Client: My target is a DUF2141 domain-containing protein from Caulobacteraceae: MLFLAAALLLLTTQAAPADSSVVVTFETGARTGSVMVALYDSEAAYNGGPAVARLAVPADGPVVARFDHLPAGDYAVKAFHDVNGDGRMNANPFGIPIEPYAFSNNAVGNMGPARWAAARFPVSGQTAQTISIR

The starting nanobody is: EVQLVESGGGLVQAGGSLGLSCSASGLDFEDYSMGWYRQAPGKQREFVARISKEGLTMYADTVKGRFTISRDNAKNTVYLQMNSLKPEDTAVYYCSSLKNYFIQYWGQGTLVTVSS

Folding the sequences together gives this model.
């Protein structure tokens, strides 16, 4: 009979409380259309997977997106300003947006989206981001 | 699962030529802009060339006139023809795909070494 000292790892498997929030304030140039906001809760989601939440915020007033009931963890934001209101991100033939776009932490990409490592931010409790999208 | 697989890297003398290719699977290739980036040791990854889904091309200033990007949609493959190579072109070359500016995938890279 072999006793392993494996009594040691009593991991609780309870889901983390979903009581965190993110409030994103966008600084826009134009006051028309809407800022289309996507929130991602992992690198895999950010790199081609589904957003955990999406919002469209009219640009004719304060541009504030609020995401509630989030588990604590790392998140990132992608946004574009749909200035003409057509529901699409307008881009040049090379796929570079001609409408304003931005990422959390005001991260910048290199001929593509900002990488997760630059855009991610920790969320625990109430967390705020201010993103310039001009 | 999206996979981008580069091939054609190797050692070449300065002034020589080398052709790279990148095979894509797990994506609808015709919907993507395709591109090449490179990363020299100790440097940030930098843009080299891009070809839109319609075939329009863009090049970094450092490679204009020497490098040519092309694509074959029937083979799900993008190519980079590199001529007049310089030691400064030594890097790991990465294939990349981009859709809607926000969906970007990367290959694992192929090493190009240009000896003087």
């Amino acid at each position: 009979m072999l006793f392993l000292a494996a009594a040691l790892l009593l991991l609780t498997t309870q889901a983390a409380p979903a009581d965190s929030s993110v409030v994103v304030t966008f600084e826009t140039g134009a006051r028309t259309g809407s800022v289309m906001v996507a929130l991602y809760d992992s690198e895999a989601a950010y790199n081609g997977g589904p957003a955990v939440a999406r919002l469209a915020v009219p640009a004719d007033g304060p541009v504030v997106a609020r995401f509630d009931h989030l588990p604590a963890g790392d998140y990132a934001v992608k946004a574009f300003h749909d200035v003409n209101g057509d529901g699409r991100m307008n881009a040049n033939p090379f796929g570079i947006p001609i409408e304003p776009y931005a990422f959390s932490n005001n991260a910048v990409g290199n001929m593509g989206p900002a990488r997760w490592a630059a855009a991610r931010f920790p969320v625990s409790g109430q967390t705020a981001q201010t993103i310039s999208i001009r | 699962e999206v996979q981008l697989v580069e091939s054609g890297g190797g050692l070449v003398q300065a002034g020589g030529s080398l052709g790279l290719s990148c095979s894509a699977s797990g994506l609808d290739f015709e919907d993507y802009s395709m591109g090449w980036y490179r990363q020299a040791p100790g440097k940030q990854r930098e843009f080299v060339a891009r070809i839109s889904k319609e075939g329009l091309t863009m090049y970094a200033d450092t490679v204009k006139g020497r490098f040519t990007i092309s694509r074959d949609n029937a083979k799900n493959t993008v190519y980079l023809q590199m001529n007049s190579l310089k030691p400064e072109d030594t890097a790991v070359y990465y294939c990349s795909s981009l859709k809607n500016y926000f969906i970007q995938y990367w290959g694992q890279g192929t090493l190009v070494t240009v000896s003087s």

How does it sit?

Consultant: The structures and binding effects here are all computed rather than measured. Numbering runs sequentially along each chain. In the binder's CDR2, S52, L56 and M58 meet target F94, while binder F47 and R50 lie against target M111. In CDR3, F102 nestles among target K78, F80, M89, Y101 and F103, and the binder's own Y101 rests on target loops.

Client: Does Y101R hurt the nanobody's binding?

Consultant: Yes, it is predicted to. The tyrosine covers target G95, I96 and P97 and hydrogen-bonds to target Y101 and the G112 backbone. The arginine mutant has no reliable placement, perhaps because charge suits this greasy patch poorly.

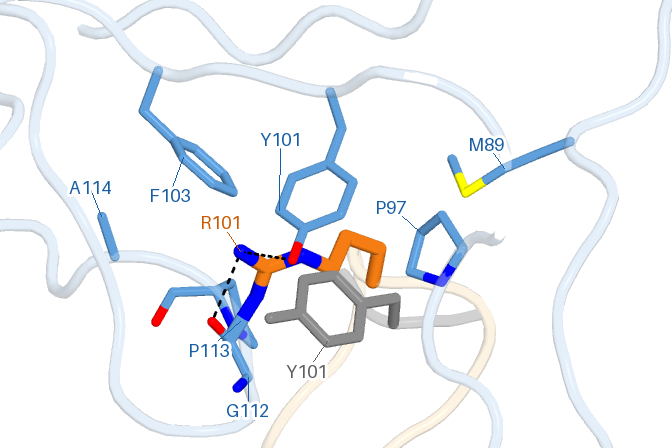
Y101R near target P97 and Y101, with the old side chain gray, the new orange and target residues blue. Only one of the repeated predictions is pictured each time, with dashes for its possible hydrogen bonds; a bond that most other predictions lack is treated as absent in the text.

Client: Any benefit from Y101H?

Consultant: None; it's a predicted liability. The model cannot settle how this mutant docks. A smaller, more polar ring may replace tyrosine's hydrophobic packing poorly.

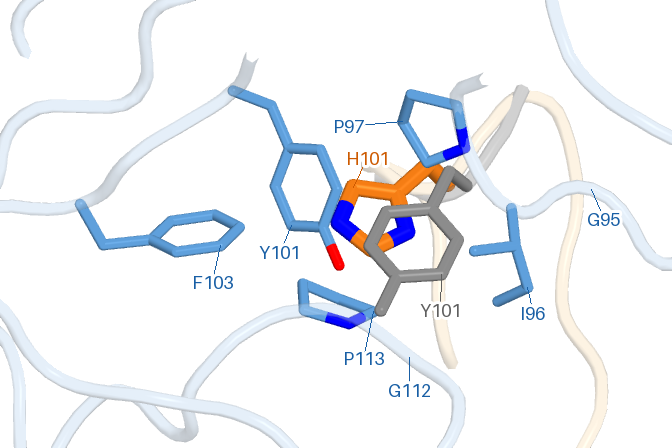
Y101H beside target I96, P97 and Y101.

Client: What would you anticipate from F102T/I103L in CDR3?

Consultant: A decline in predicted binding, with docking uncertain. Binder I103 only grazes target G48, so losing the well-surrounded F102 ring is the likelier cause, though the pair doesn't isolate it.

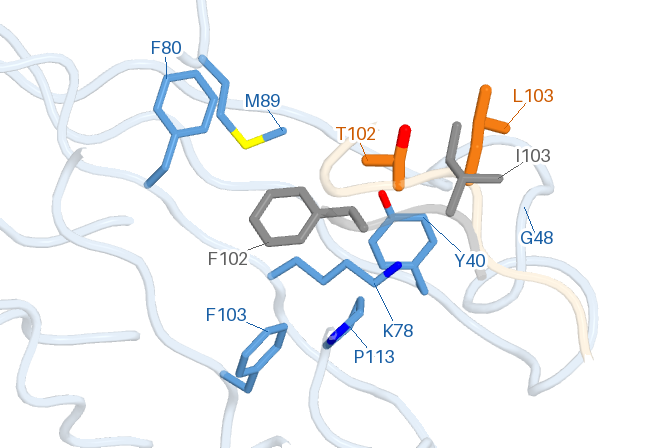
F102T/I103L near target G48, F80 and F103.

Client: Would S33I, in CDR1, bind better or worse than the starting design?

Consultant: Better, by prediction, and it becomes the incumbent. Serine hardly reaches target F94, whereas isoleucine lays a hydrophobic side chain against it. Binder R50 also gains a hydrogen bond to that residue's backbone.

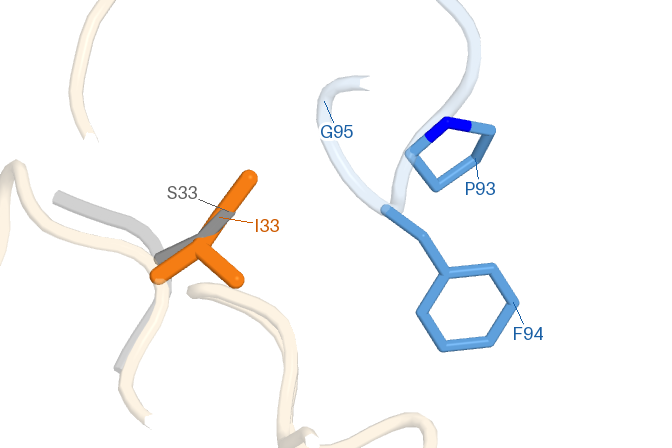
S33I beside target P93, F94 and G95.

Client: Does L98Q/I103T hurt?

Consultant: No, modelled binding is essentially unchanged, so the incumbent stays. Binder position 98 skims the target either way, while threonine loosens contact with target G48. These CDR3 positions seem peripheral enough to accept polar residues. Among other shifts, binder I33 leaves target F94 and binder M58 reaches target I96.

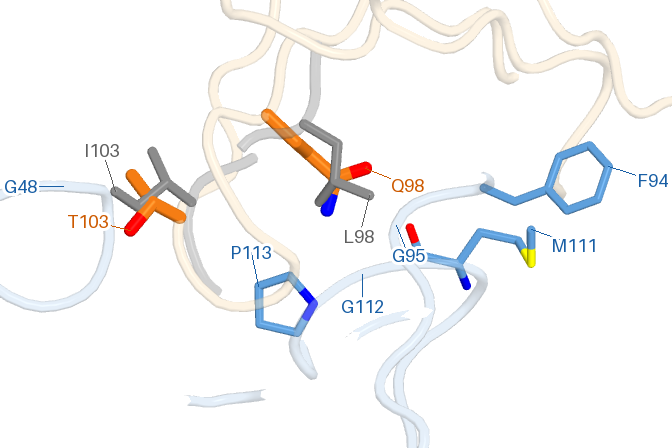
L98Q/I103T near target G48, M111 and P113.

Client: Any benefit from F102Y?

Consultant: None; predicted binding weakens. Tyrosine keeps the backbone hydrogen bond to target K78 but loses packing against target A79, Y101 and F103. The pocket apparently accommodates the added hydroxyl poorly.

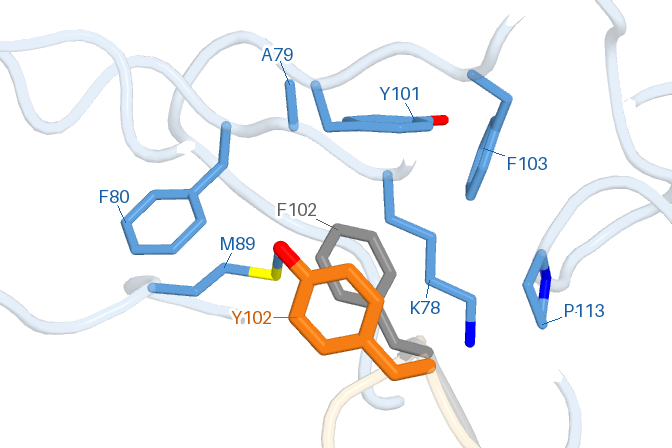
F102Y among target K78, F80 and F103.

Client: What would you expect from I33V/Y101I?

Consultant: A large predicted improvement, making this the incumbent. Valine still touches target F94. Isoleucine gives up tyrosine's hydrogen bonds and some loop contacts, but keeps target P97, Y101 and G112 and adds M89. Binder L98 also settles against target G95. A compact hydrophobe may fit position 101 better, although the changes share the credit.

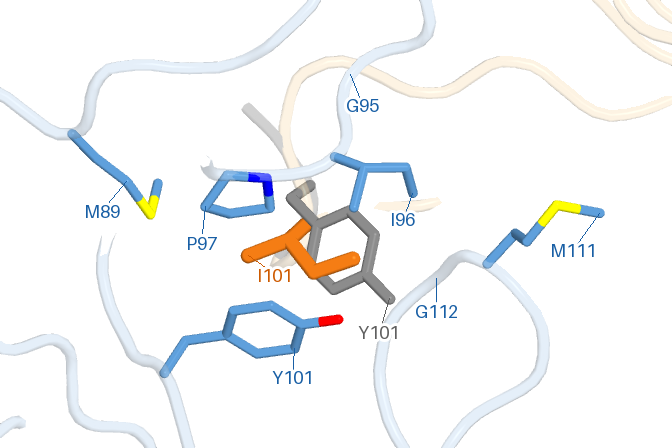
Y101I among target M89, P97 and Y101.

Client: Would V33I/M58L bind better or worse than that?

Consultant: Better, the model says, and both changes carry forward. Both positions stay against target F94, while leucine drops methionine's contact with target M111. Branched hydrophobes may fit snugly around the ring, but the contacts don't clearly explain the gain.

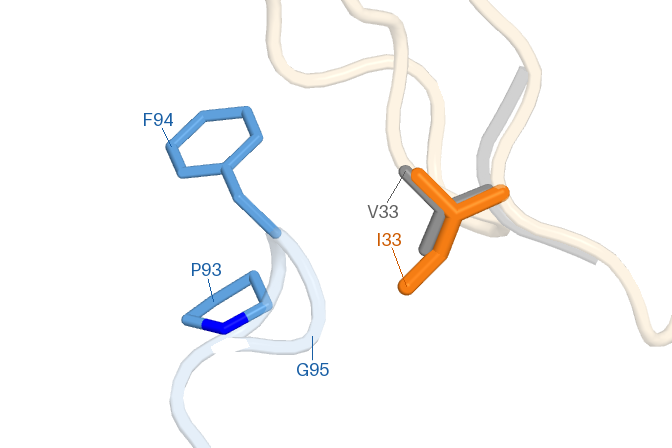
V33I beside target P93 and F94.

Client: Does S52D/F102D hurt?

Consultant: Yes, predicted binding falls sharply, and no dependable arrangement emerges. In the incumbent, S52 touches target P93 and F94, and binder F102 fills its pocket. Burying carboxylates at these nonpolar sites is probably costly, even with target K78 nearby.

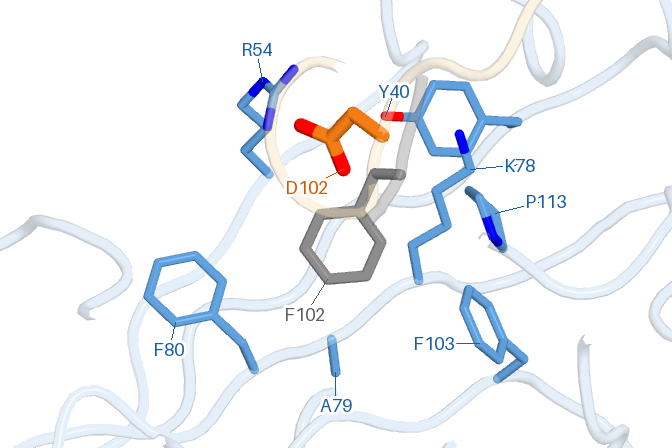
F102D near target K78, F80 and F103.

Client: Any benefit from N100Y, in CDR3?

Consultant: None; it's a major predicted liability. Asparagine and tyrosine both lean on target M89, so the contacts leave this loss unexplained.

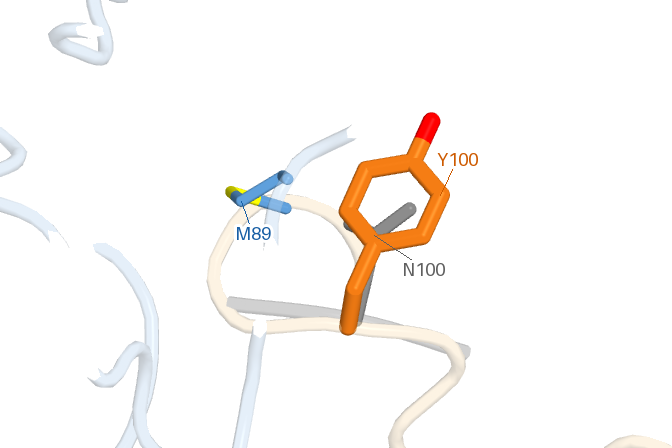
N100Y beside target M89.

Client: What would you anticipate from F102L?

Consultant: A steep computed decline. Leucine retains the backbone hydrogen bond to target K78 but loses target A79, F80 and Y101, and binder I101 slips off target M89. Hydrophobicity alone seems insufficient without the ring's size and flat shape.

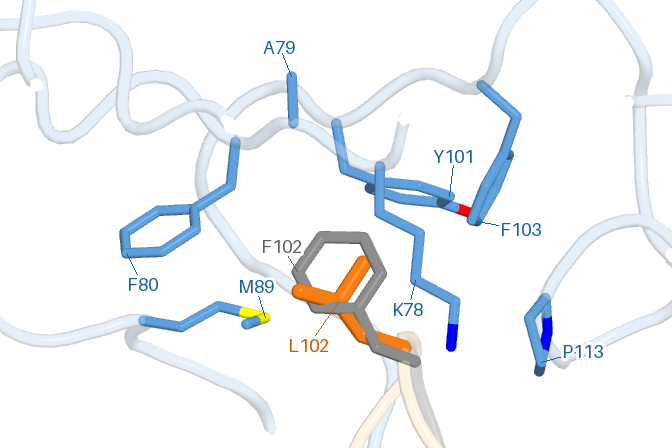
F102L among target K78, F80 and M89.

Client: Would F102Y/Q104Y bind better or worse than the incumbent?

Consultant: Far worse, by prediction. Binder position 102 loses target A79, Y101 and F103, and its backbone hydrogen bond to target K78 passes to binder I101. Tyrosine at 104 keeps target P113 and adds G112. The loss echoes F102Y alone, though Q104Y may contribute.

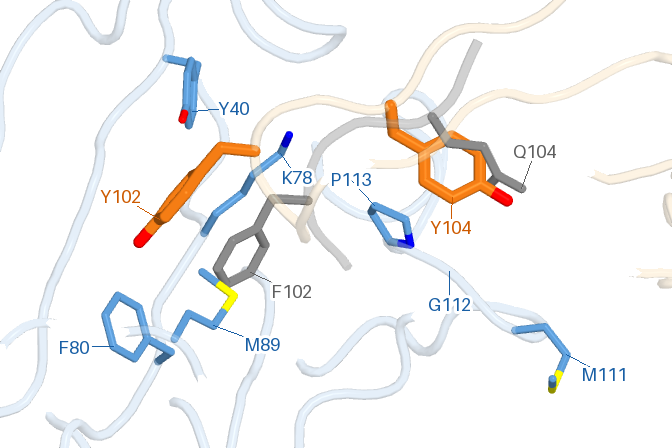
F102Y/Q104Y near target K78, F80 and P113.

Client: Does I101F hurt?

Consultant: Yes, modelled binding suffers badly. Phenylalanine adds contacts with target I96 and F103, while binder N100 loses target M89. The bulkier ring may disturb how CDR3 sits; touching more residues needn't mean fitting better.

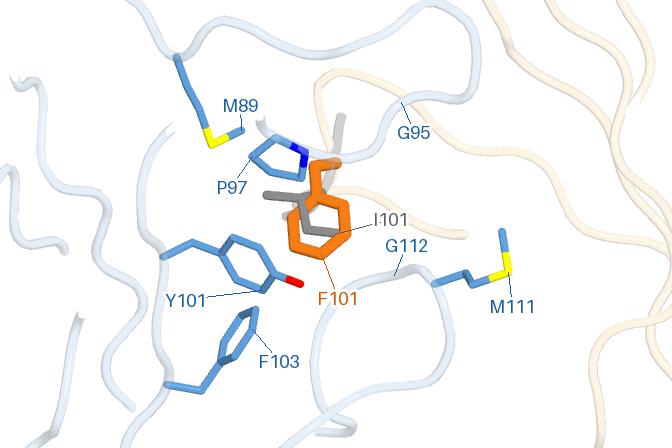
I101F among target M89, P97 and F103.

Client: Any benefit from S52Y?

Consultant: None; the predicted loss is large. Tyrosine keeps target F94 but loses P93. Binder I33 and R50 both lose their packing against target F94, and the hydrogen bond to its backbone disappears. A big residue here seems to crowd out its neighbours.

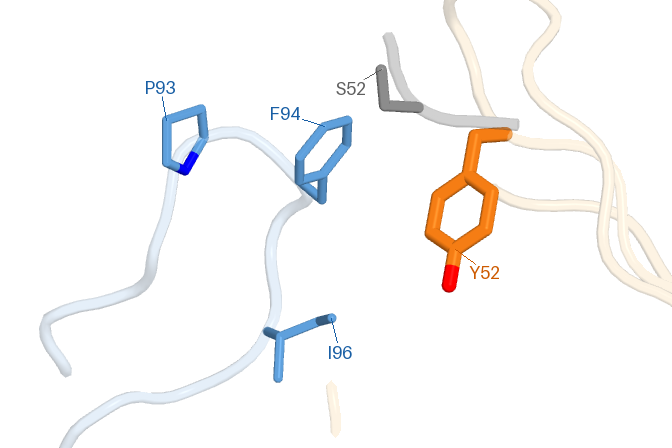
S52Y beside target P93 and F94.

Client: What would you expect from S52D/L58I?

Consultant: A large drop in predicted binding. Aspartate loses serine's contact with target F94 and only brushes P93, while isoleucine stays against target F94. Charge beside this nonpolar loop is a plausible cause, but isn't isolated.

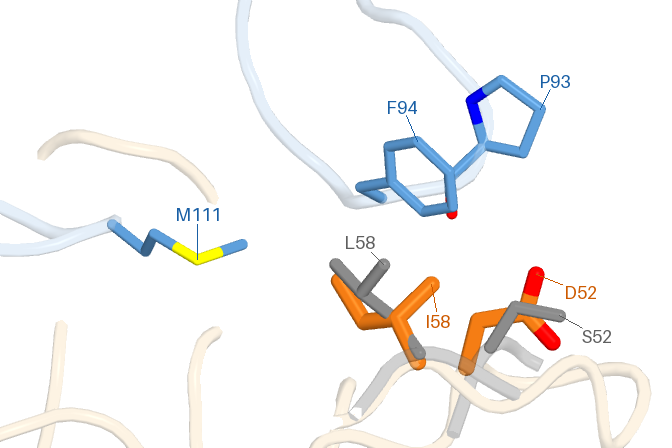
S52D/L58I near target P93, F94 and M111.

Client: Would L58I/N100M bind better or worse?

Consultant: Much worse, as modelled. The positions keep their respective target partners, F94 and M89, yet binder L98 loses target G95 and binder F102 loses target Y101. CDR3 may shift, and either change could be responsible.

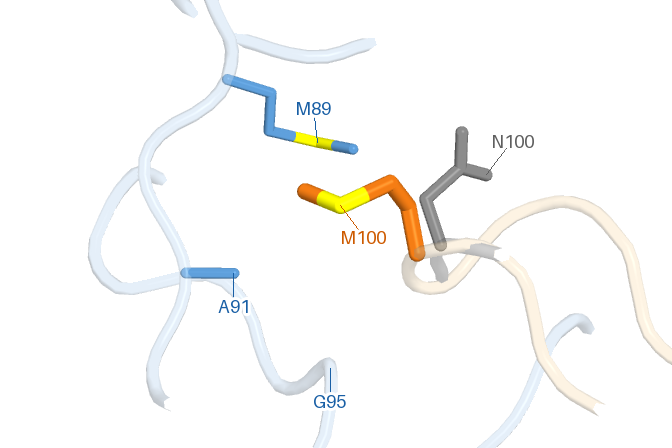
N100M near target M89, A91 and G95.

Client: Does I33P/I101F hurt?

Consultant: Yes, it is expected to weaken binding. Proline maintains contact with target F94, and phenylalanine spreads onto target I96, F103 and P113. Excess bulk at 101 is again plausible, though it's unclear why this mutant suffers less than I101F alone.

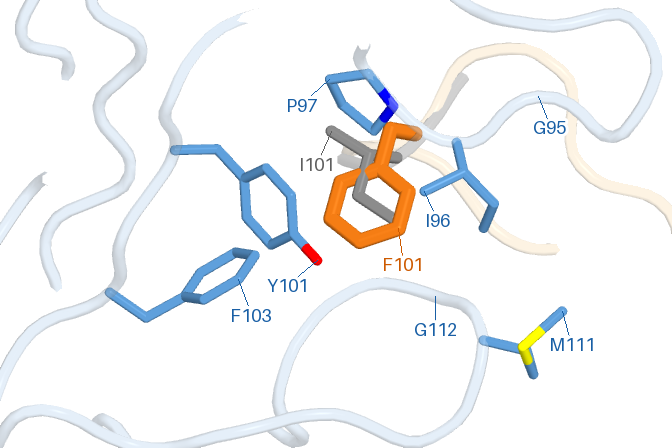
I101F beside target I96, P97 and F103.

Client: Any benefit from L58K/I103T?

Consultant: None; it's a predicted liability. Lysine keeps target F94 and adds M111, while binder position 103 remains in glancing contact. Since I103T appeared in a neutral pair earlier, suspicion falls on placing charge between hydrophobic residues.

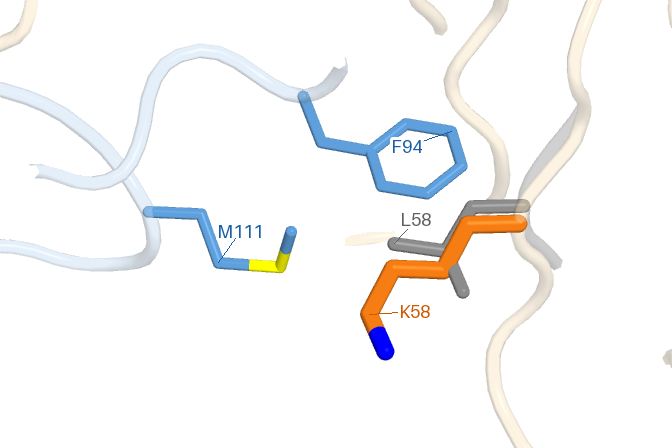
L58K beside target F94 and M111.

Client: Which design comes out best?

Consultant: The one carrying S33I/M58L/Y101I, with a confidently modelled interface and far better predicted binding than the start: EVQLVESGGGLVQAGGSLGLSCSASGLDFEDYIMGWYRQAPGKQREFVARISKEGLTLYADTVKGRFTISRDNAKNTVYLQMNSLKPEDTAVYYCSSLKNIFIQYWGQGTLVTVSS

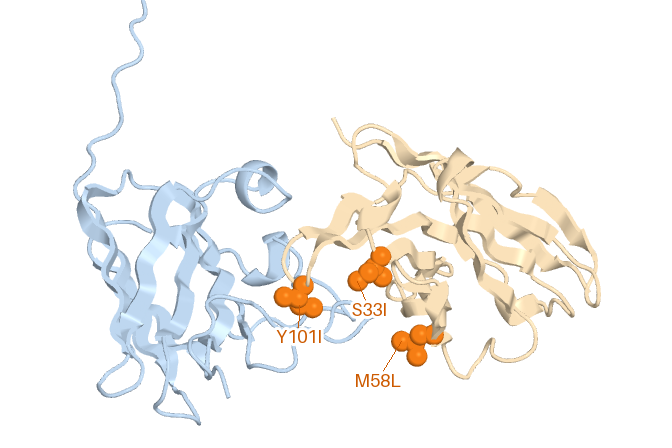
The final complex, with the target pale blue, the binder pale orange and side chains differing from the start as orange spheres.

Client: So what does this target want from a binder?

Consultant: The predictions favor well-fitted hydrophobic side chains at two patches. In CDR3, they prefer phenylalanine at 102, in the pocket around target F80 and F103, and compact isoleucine at 101, with asparagine retained at 100. Around target F94, they favor aliphatic residues at binder positions 33 and 58 and a small serine at 52, with binder R50 hydrogen-bonding to the target backbone.

They argue against swapping binder F102 for leucine or tyrosine, and against large rings at 52, 100 or 101. Every mutant that brings charge into either patch also loses predicted binding, although most of those carry a second change.